Client: Which surface of the target does this minibinder cover?

Consultant: A patch of helices and loops on a DUF2087 domain-containing protein, with charged, polar and hydrophobic side chains. All structures and outcomes here are computed predictions, not measurements.

Client: The target is: MTSDKDFKKLVRARMLQTGENYTTARAALRADSAAAAAFWDKTVATFLRDDRLPHLPAKRRARVVVLIELLDLFNPGVVYSEREVSQLLAQVHDDFASLRRELVDYGLLQRADGHYQVAAQFPTPGPAVAPEIPRGAAQRFTEVTRG

The 68-residue starting binder is: MTIFDLLKDLPLEDFKAAVAETVRAAGLLPTDGAAQVFKTQMATQYMREKGYKDREELYRILRELLAL

Folding the sequences together gives this model.
């Protein structure tokens, strides 16, 4: 949950970036948050039907939404073998090896020595990845992986 | 006949208890990866059997079962 103090910091940062007054910057941030939530909900409704993912989204921003939602299949405190990860992902998607690779590539699962674990925190995106990260991804990651 | 087939007609609270007992009876710790996979598979199959389509409800049931 973002505190009022944290939200006010975001409003003031936007003011400095845009030249907007406080009231305008606050309203724009609230509108952006609402649009981001709508994008998230629409993406989930479109691609995660009947608790399955028949198709991985072609657009990367939507793909990240789906990948974060699929972390609910994992317990964050547990180290899984590759076979175990594959068993979990196969329940929702036919090409589970590609899905596993995507989860690792986006830093949502950490792999070491053939073992997998949910990332301890949402990864900081590099410049090439940052445009692909939907707004609210870090908050949703925390919500899905809170265990 | 699968373990799920034996348990699928139970109400949710009884289903969760039976899943936890199956893990215990198999000699697995609740946090073992194999136990976690079994619990997740059972939760997913239960949601599909009962026709739950709400993504947030699946999330809640998964979290409850994985914590057992």
């Amino acid at each position: 949950m973002t505190s009022d103090k944290d939200f006010k910091k975001l409003v003031r940062a936007r003011m400095l970036q845009t030249g907007e007054n406080y009231t305008t910057a606050r309203a724009a941030l609230r509108a952006d948050s609402a649009a981001a939530a709508a994008f998230w909900d629409k993406t989930v409704a479109t691609f995660l039907r009947d608790d399955r993912l028949p198709h991985l989204p072609a657009k990367r921003r939507a793909r990240v939404v789906v990948l974060i939602e699929l972390l609910d299949l994992f317990n964050p405190g547990v180290v899984y073998s590759e076979r175990e990860v594959s068993q979990l992902l196969a329940q929702v998607h036919d090409d589970f090896a590609s899905l596993r690779r995507e989860l690792v590539d986006y830093g949502l699962l950490q792999r070491a020595d053939g073992h997998y674990q949910v990332a301890a925190q949402f990864p900081t995106p590099g410049p090439a990845v940052a445009p692909e990260i939907p707004r609210g991804a870090a908050q949703r990651f925390t919500e899905v992986t809170r265990g | 006949m699968t373990i799920f087939d034996l348990l699928k007609d139970l109400p949710l609270e009884d289903f969760k208890a039976a899943v936890a007992e199956t893990v215990r009876a198999a000699g697995l710790l609740p946090t073992d990866g194999a136990a976690q996979v079994f619990k997740t598979q059972m939760a997913t199959q239960y949601m599909r059997e009962k026709g739950y389509k709400d993504r947030e409800e699946l999330y809640r049931i998964l979290r409850e079962l994985l914590a057992l």

In the binder's fourth helix, L58 rests against target D51. Is L58I an upgrade for binding?

Consultant: Yes, a predicted upgrade, so it carries forward. I58 only grazes target D51 and D72, and these contacts don't explain the gain.

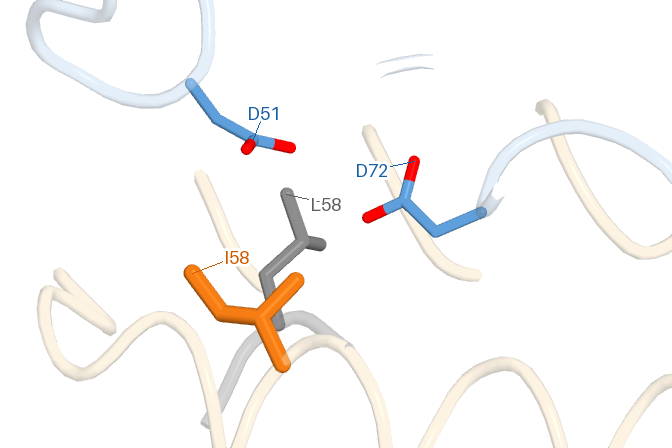
L58I near target D51 and D72, with the old side chain gray, the new one orange and target residues blue. The close-ups each come from a single predicted structure, whose polar contacts are dashed; only those that persist from model to model count as bonds in the text.

Client: Each mutant builds on the best design so far, then. In the third helix, binder R48 hydrogen-bonds to the backbone of target D51 and Q91 and lies against R52. Does R48E strengthen, weaken or preserve binding?

Consultant: Weakens it greatly, by this estimate, leaving no reliable pose. Glutamate might seem to suit target R52, but it probably cannot replace arginine's backbone bonds.

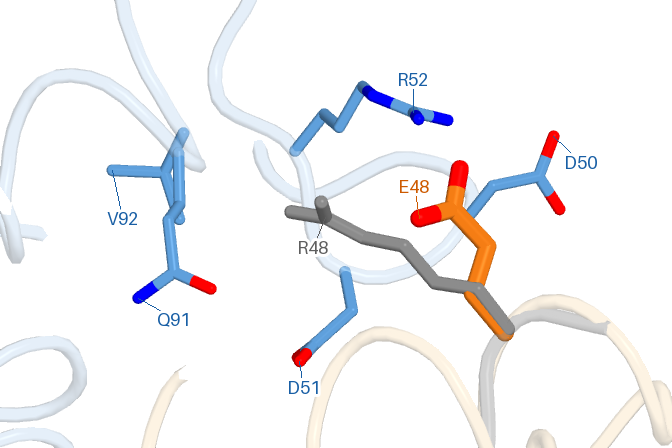
R48E overlaid on the earlier pose, near target D51, R52 and Q91.

Client: Binder G33 skims target V78, V79, Y80 and E84; binder Q36 hydrogen-bonds to N75 and touches V78 and Y80. Say whether G33V with Q36N raises binding.

Consultant: It doesn't; predicted binding falls sharply, and the placement is uncertain. Valine may crowd the surface or asparagine fall short, but neither edit is isolated.

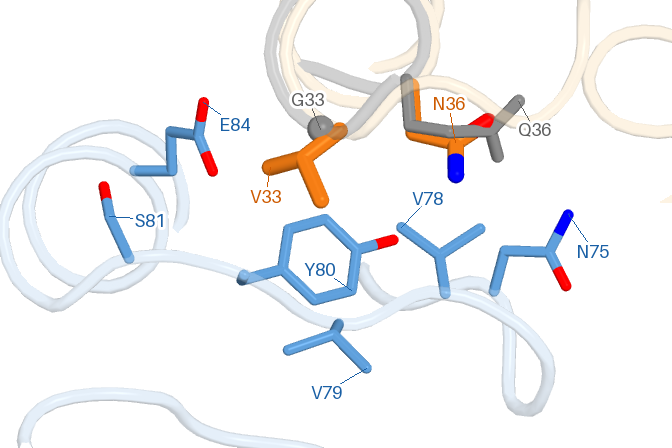
G33V and Q36N overlaid on the earlier pose, near target N75, Y80 and E84.

Client: Binder L62 sits against target D72. How does L62F change affinity?

Consultant: Probably lowers it a lot, with no dependable complex predicted. A rigid aromatic ring may fit poorly beside that carboxylate.

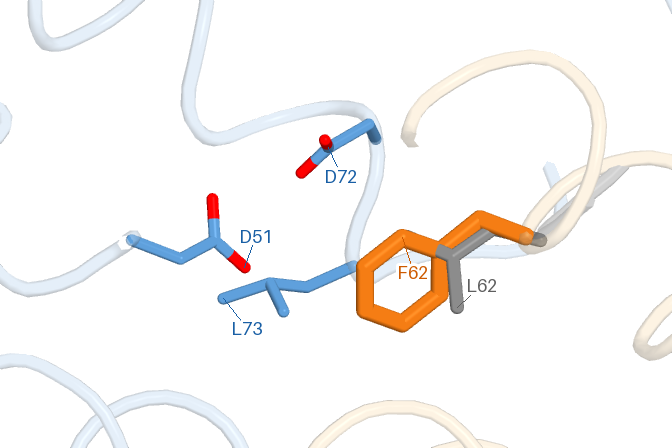
L62F overlaid on the earlier pose, near target D51, D72 and L73.

Client: Binder loop residue P30 brushes target V78, and binder R63 hydrogen-bonds to the backbone of D72, F74 and V144. Does P30G with R63Q improve complementarity?

Consultant: No, modelled binding worsens greatly, without a settled pose. A looser loop, the loss of arginine's bonds, or both could be responsible.

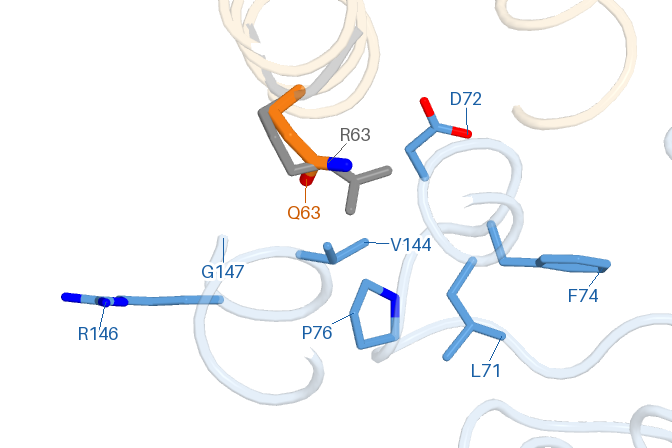
R63Q overlaid on the earlier pose, near target D72, F74 and V144.

Client: Binder A34 hydrogen-bonds through its backbone to target E84. What happens with A34N?

Consultant: Predicted binding deteriorates badly, and no trustworthy pose emerges. A larger side chain may keep that backbone from approaching E84.

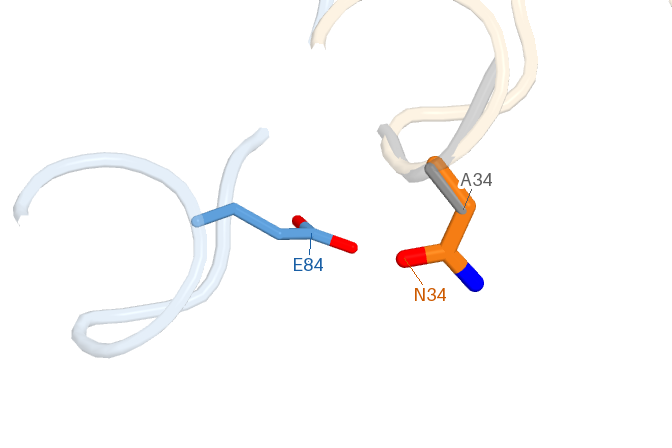
A34N overlaid on the earlier pose, near target E84.

Client: Binder G33 lightly touches the target around Y80 and E84, and binder L66 leans on N75. Is G33S with L66R an upgrade?

Consultant: Yes, a predicted upgrade, and both edits stay. S33 meets target Y80 and hydrogen-bonds to E84. R66 keeps the N75 contact and bonds to the backbone of target D72 and L73. Binder V37 loses target Q87, and binder T40 its bond to L73. The new bonds plausibly outweigh those losses, though the credit can't be divided.

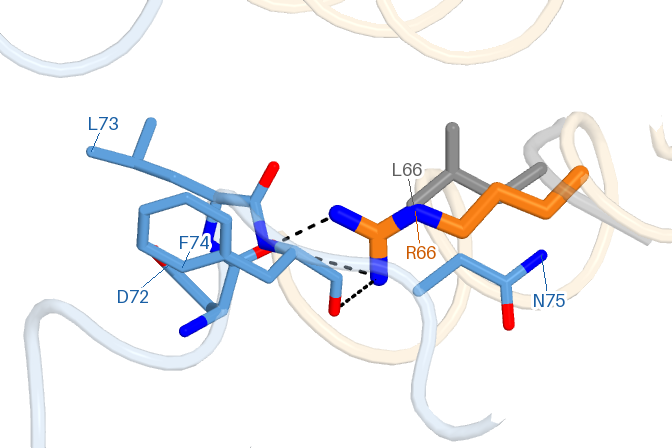
L66R near target D72, L73 and N75.

Client: Binder loop residue K53 forms a salt bridge with target D50, and R66 has those backbone bonds. What is your estimate for K53R with R66L?

Consultant: Binding weakens, by this estimate. R53 scarcely reaches D50, and L66 only rests on target N75. Binder T40 and R63 gain bonds to the target backbone, apparently too little compensation. Either edit could carry the cost.

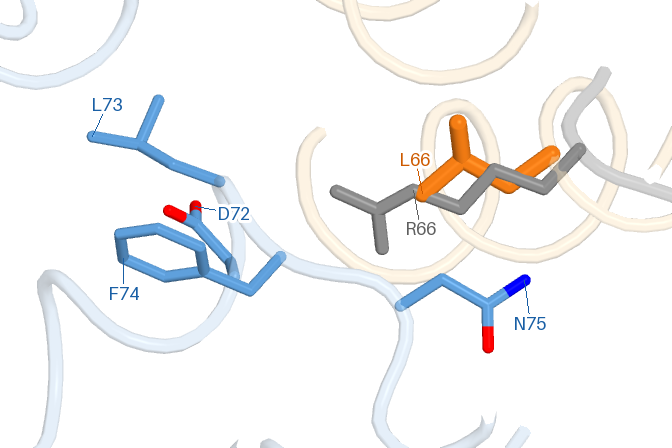
R66L near target D72, L73 and N75.

Client: Binder R66 still bonds to the backbone of target D72 and L73. Say whether R66K raises binding.

Consultant: It doesn't; predicted binding is flat, so arginine stays. K66 bonds to the backbone of target D72 and F74 and touches N75, suggesting that either long, positive donor serves.

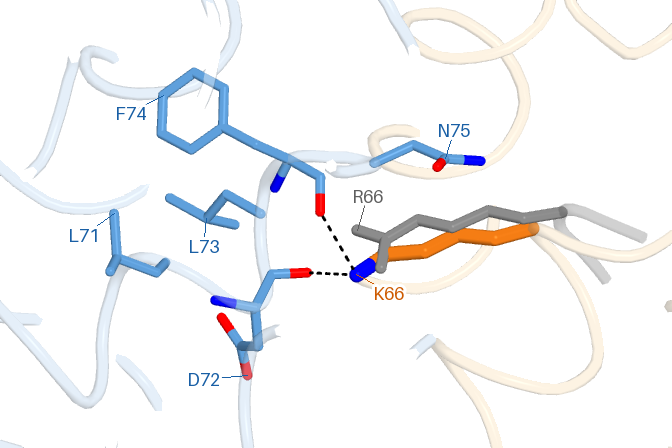
R66K near target D72, F74 and N75.

Client: Binder R48 holds the backbone of target D51 and Q91. How does R48K change affinity?

Consultant: Probably lowers it, as modelled. Lysine loses those bonds while staying near the positive target R52, and binder T44 loses contact with Q91. Charge alone seems insufficient in this design.

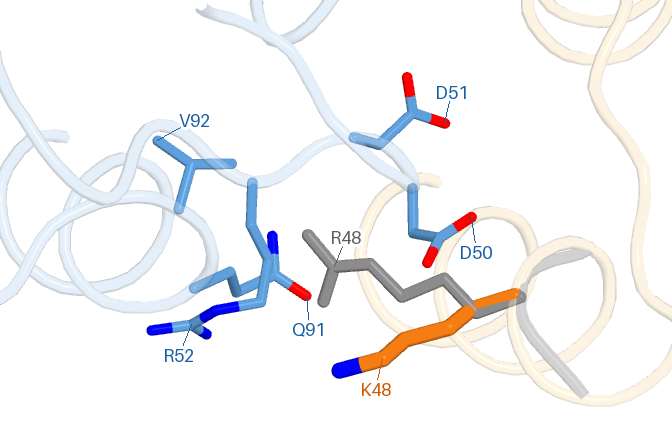
R48K near target D51, R52 and Q91.

Client: Binder K53 pairs with target D50. Does K53M improve complementarity?

Consultant: No, computed binding is about unchanged, and lysine stays. M53 lies against D50, and binder R55 gains contact with target V44. The salt bridge looks dispensable.

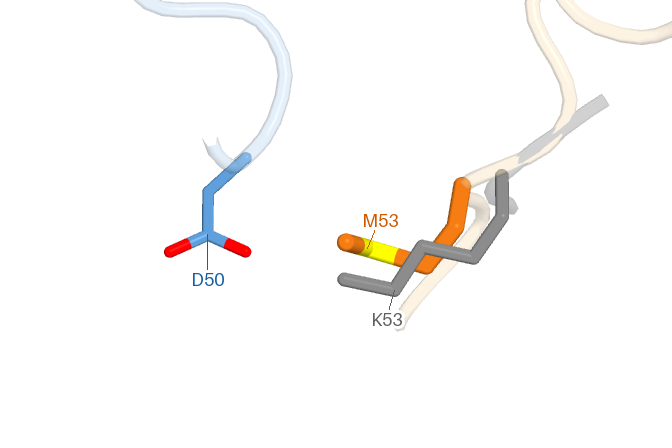
K53M near target D50.

Client: Binder S33 touches target Y80 and bonds to E84, while binder E56 forms a salt bridge with R140. What happens with S33E and E56N together?

Consultant: Binding is expected to deteriorate severely, with no convincing pose. E33 may crowd or repel target E84, and N56 has no charge for R140; their effects can't be separated.

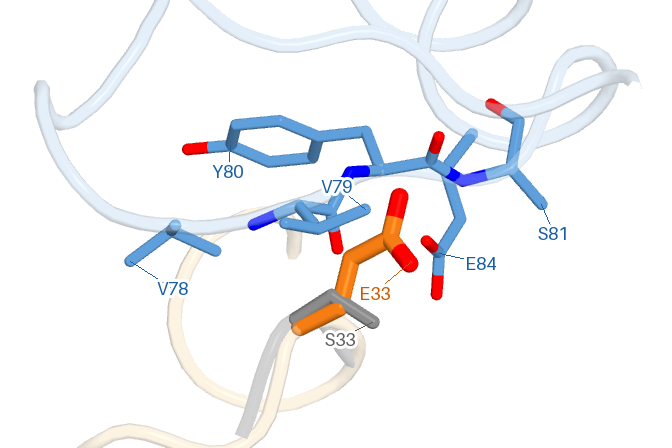
S33E overlaid on the earlier pose, near target Y80 and E84.

Client: Binder R55 forms salt bridges with target D51, E69 and D72, and bonds to E69's backbone. Is R55A an upgrade?

Consultant: No, it's a large predicted downgrade, leaving the placement unresolved. Alanine has neither the reach nor the charge that this acidic cluster appears to favor.

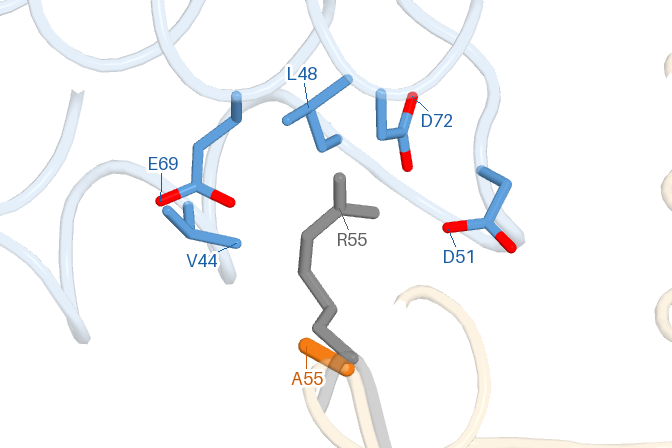
R55A overlaid on the earlier pose, near target D51, E69 and D72.

Client: Binder L62 still rests on target D72. Does L62R strengthen, weaken or preserve binding?

Consultant: Strengthens it, by this estimate, giving the best design so far. R62 forms salt bridges with target D51 and D72, while binder R55 gives up D72 and other contacts shift. Since phenylalanine fares badly here, the gain likely comes from charge on a flexible side chain rather than bulk.

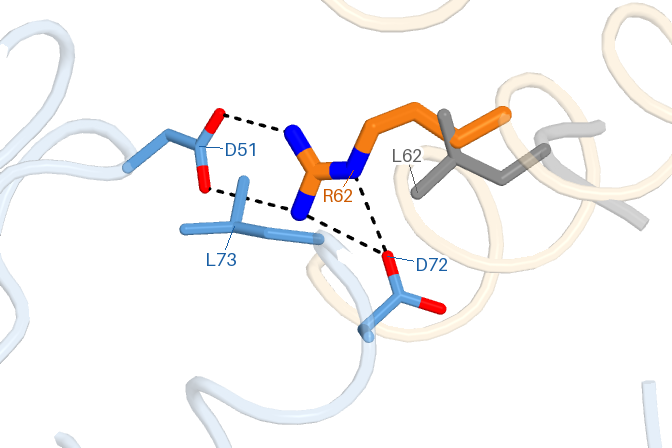
L62R near target D51, D72 and L73.

Client: Binder T40 nestles against target L73 and L88. Say whether T40M raises binding.

Consultant: It doesn't; modelled binding is level, so threonine stays. M40 keeps only L88. Binder T44 gains a hydrogen bond to target Q91, while binder Q41 loses Q91 and binder E56 loses R140. The changes may cancel.

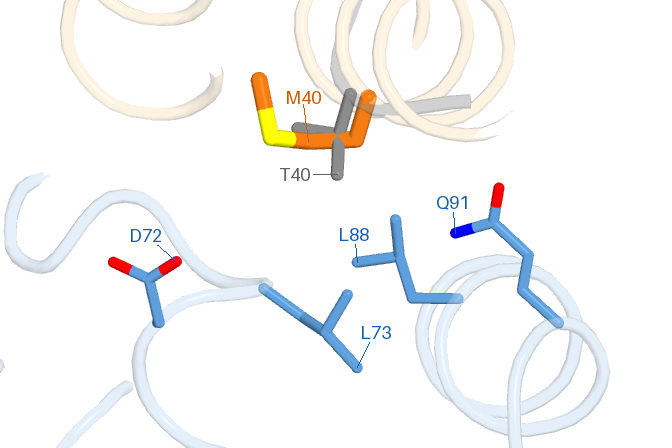
T40M near target L73, L88 and Q91.

Client: Binder Q36 hydrogen-bonds to target N75 and lies across N75, V78 and Y80. How does Q36M change affinity?

Consultant: Predicted affinity hardly moves, and glutamine stays. M36 covers the same residues without the bond, and binder R66 now bonds to N75. Length and packing may matter more than the amide.

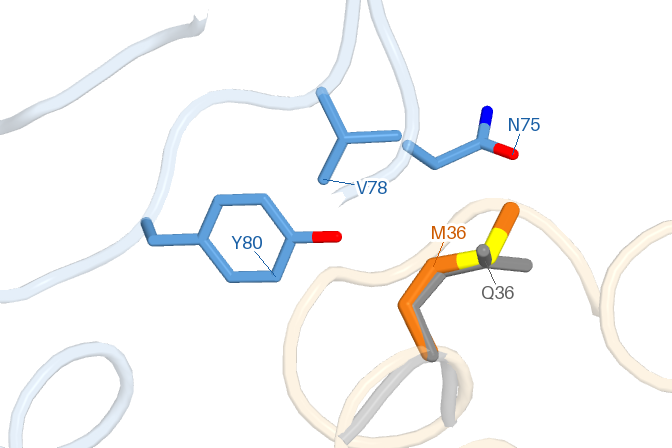
Q36M near target N75, V78 and Y80.

Client: Binder S33 contacts target Y80 and hydrogen-bonds to E84. Does S33A improve complementarity?

Consultant: No, computed binding is much the same, so serine stays. A33 keeps Y80, but the bonds from binder positions 33 and 34 to E84 disappear. Small size seems more important than those bonds.

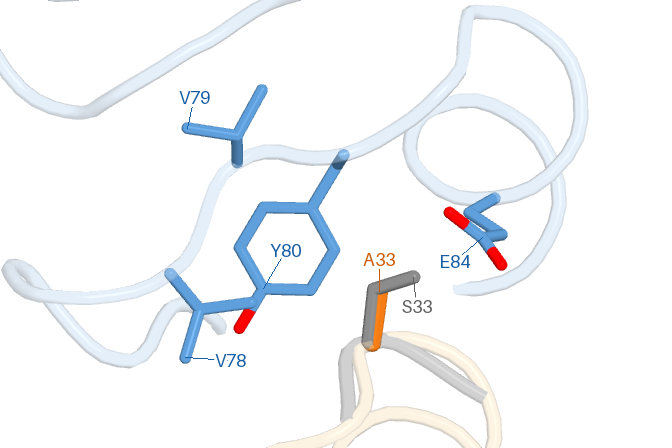
S33A near target Y80 and E84.

Client: Binder V37 touches target Y80, E84 and L88, and binder R48 bonds to the backbone of D51 and Q91. What happens with V37T plus R48K?

Consultant: Binding is predicted to stay level, and neither edit is kept. T37 loses Y80, K48 loses the backbone bonds, and binder K53 gains packing against target D50. R48K alone is unfavorable in the earlier design, so V37T or the presence of R62 may cushion it; the contacts don't settle this.

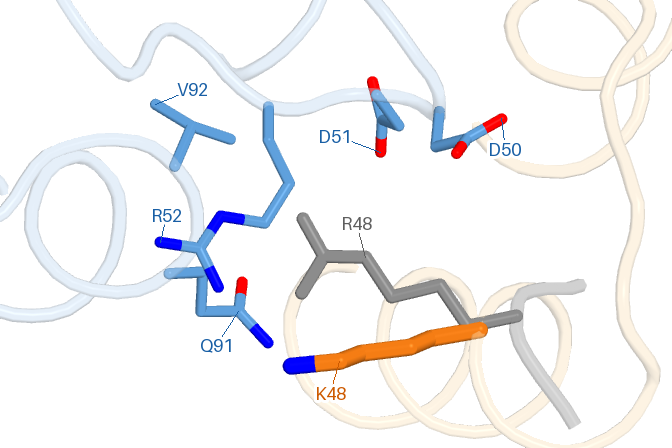
R48K near target D50, D51, R52 and Q91.

Client: Which design ranks best overall?

Consultant: The one carrying G33S, L58I, L62R and L66R. Its interface is confidently modelled, and its predicted binding is far better than the start's. Its sequence is: MTIFDLLKDLPLEDFKAAVAETVRAAGLLPTDSAAQVFKTQMATQYMREKGYKDREEIYRIRRELRAL

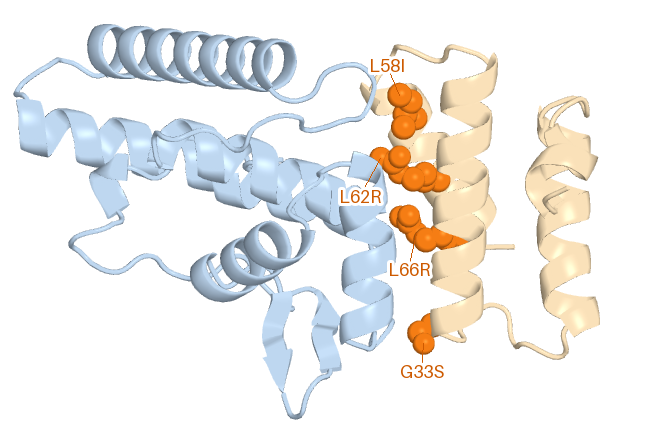
The whole final complex, with the target pale blue, the binder pale orange and side chains that differ from the start as orange spheres.

Client: What does this target want from a binder?

Consultant: The predictions favor long, positive side chains along the binder's fourth helix: arginine at 55 and 62 facing the cluster of target D51, E69 and D72, and arginine or lysine at 66 reaching the target backbone. They prefer isoleucine to leucine at binder 58. Binder R63 may matter too, though no mutant isolates it.

On the third helix, they favor small residues at 33 and 34 near target E84, glutamine or methionine at 36 across target V78 and Y80, and arginine as the safest choice at 48. Binder positions 40 and 53 tolerate methionine. They disfavor glutamate at 48, alanine at 55, phenylalanine at 62 and asparagine at 34, and possibly bulk at 33, where the evidence comes only from paired edits.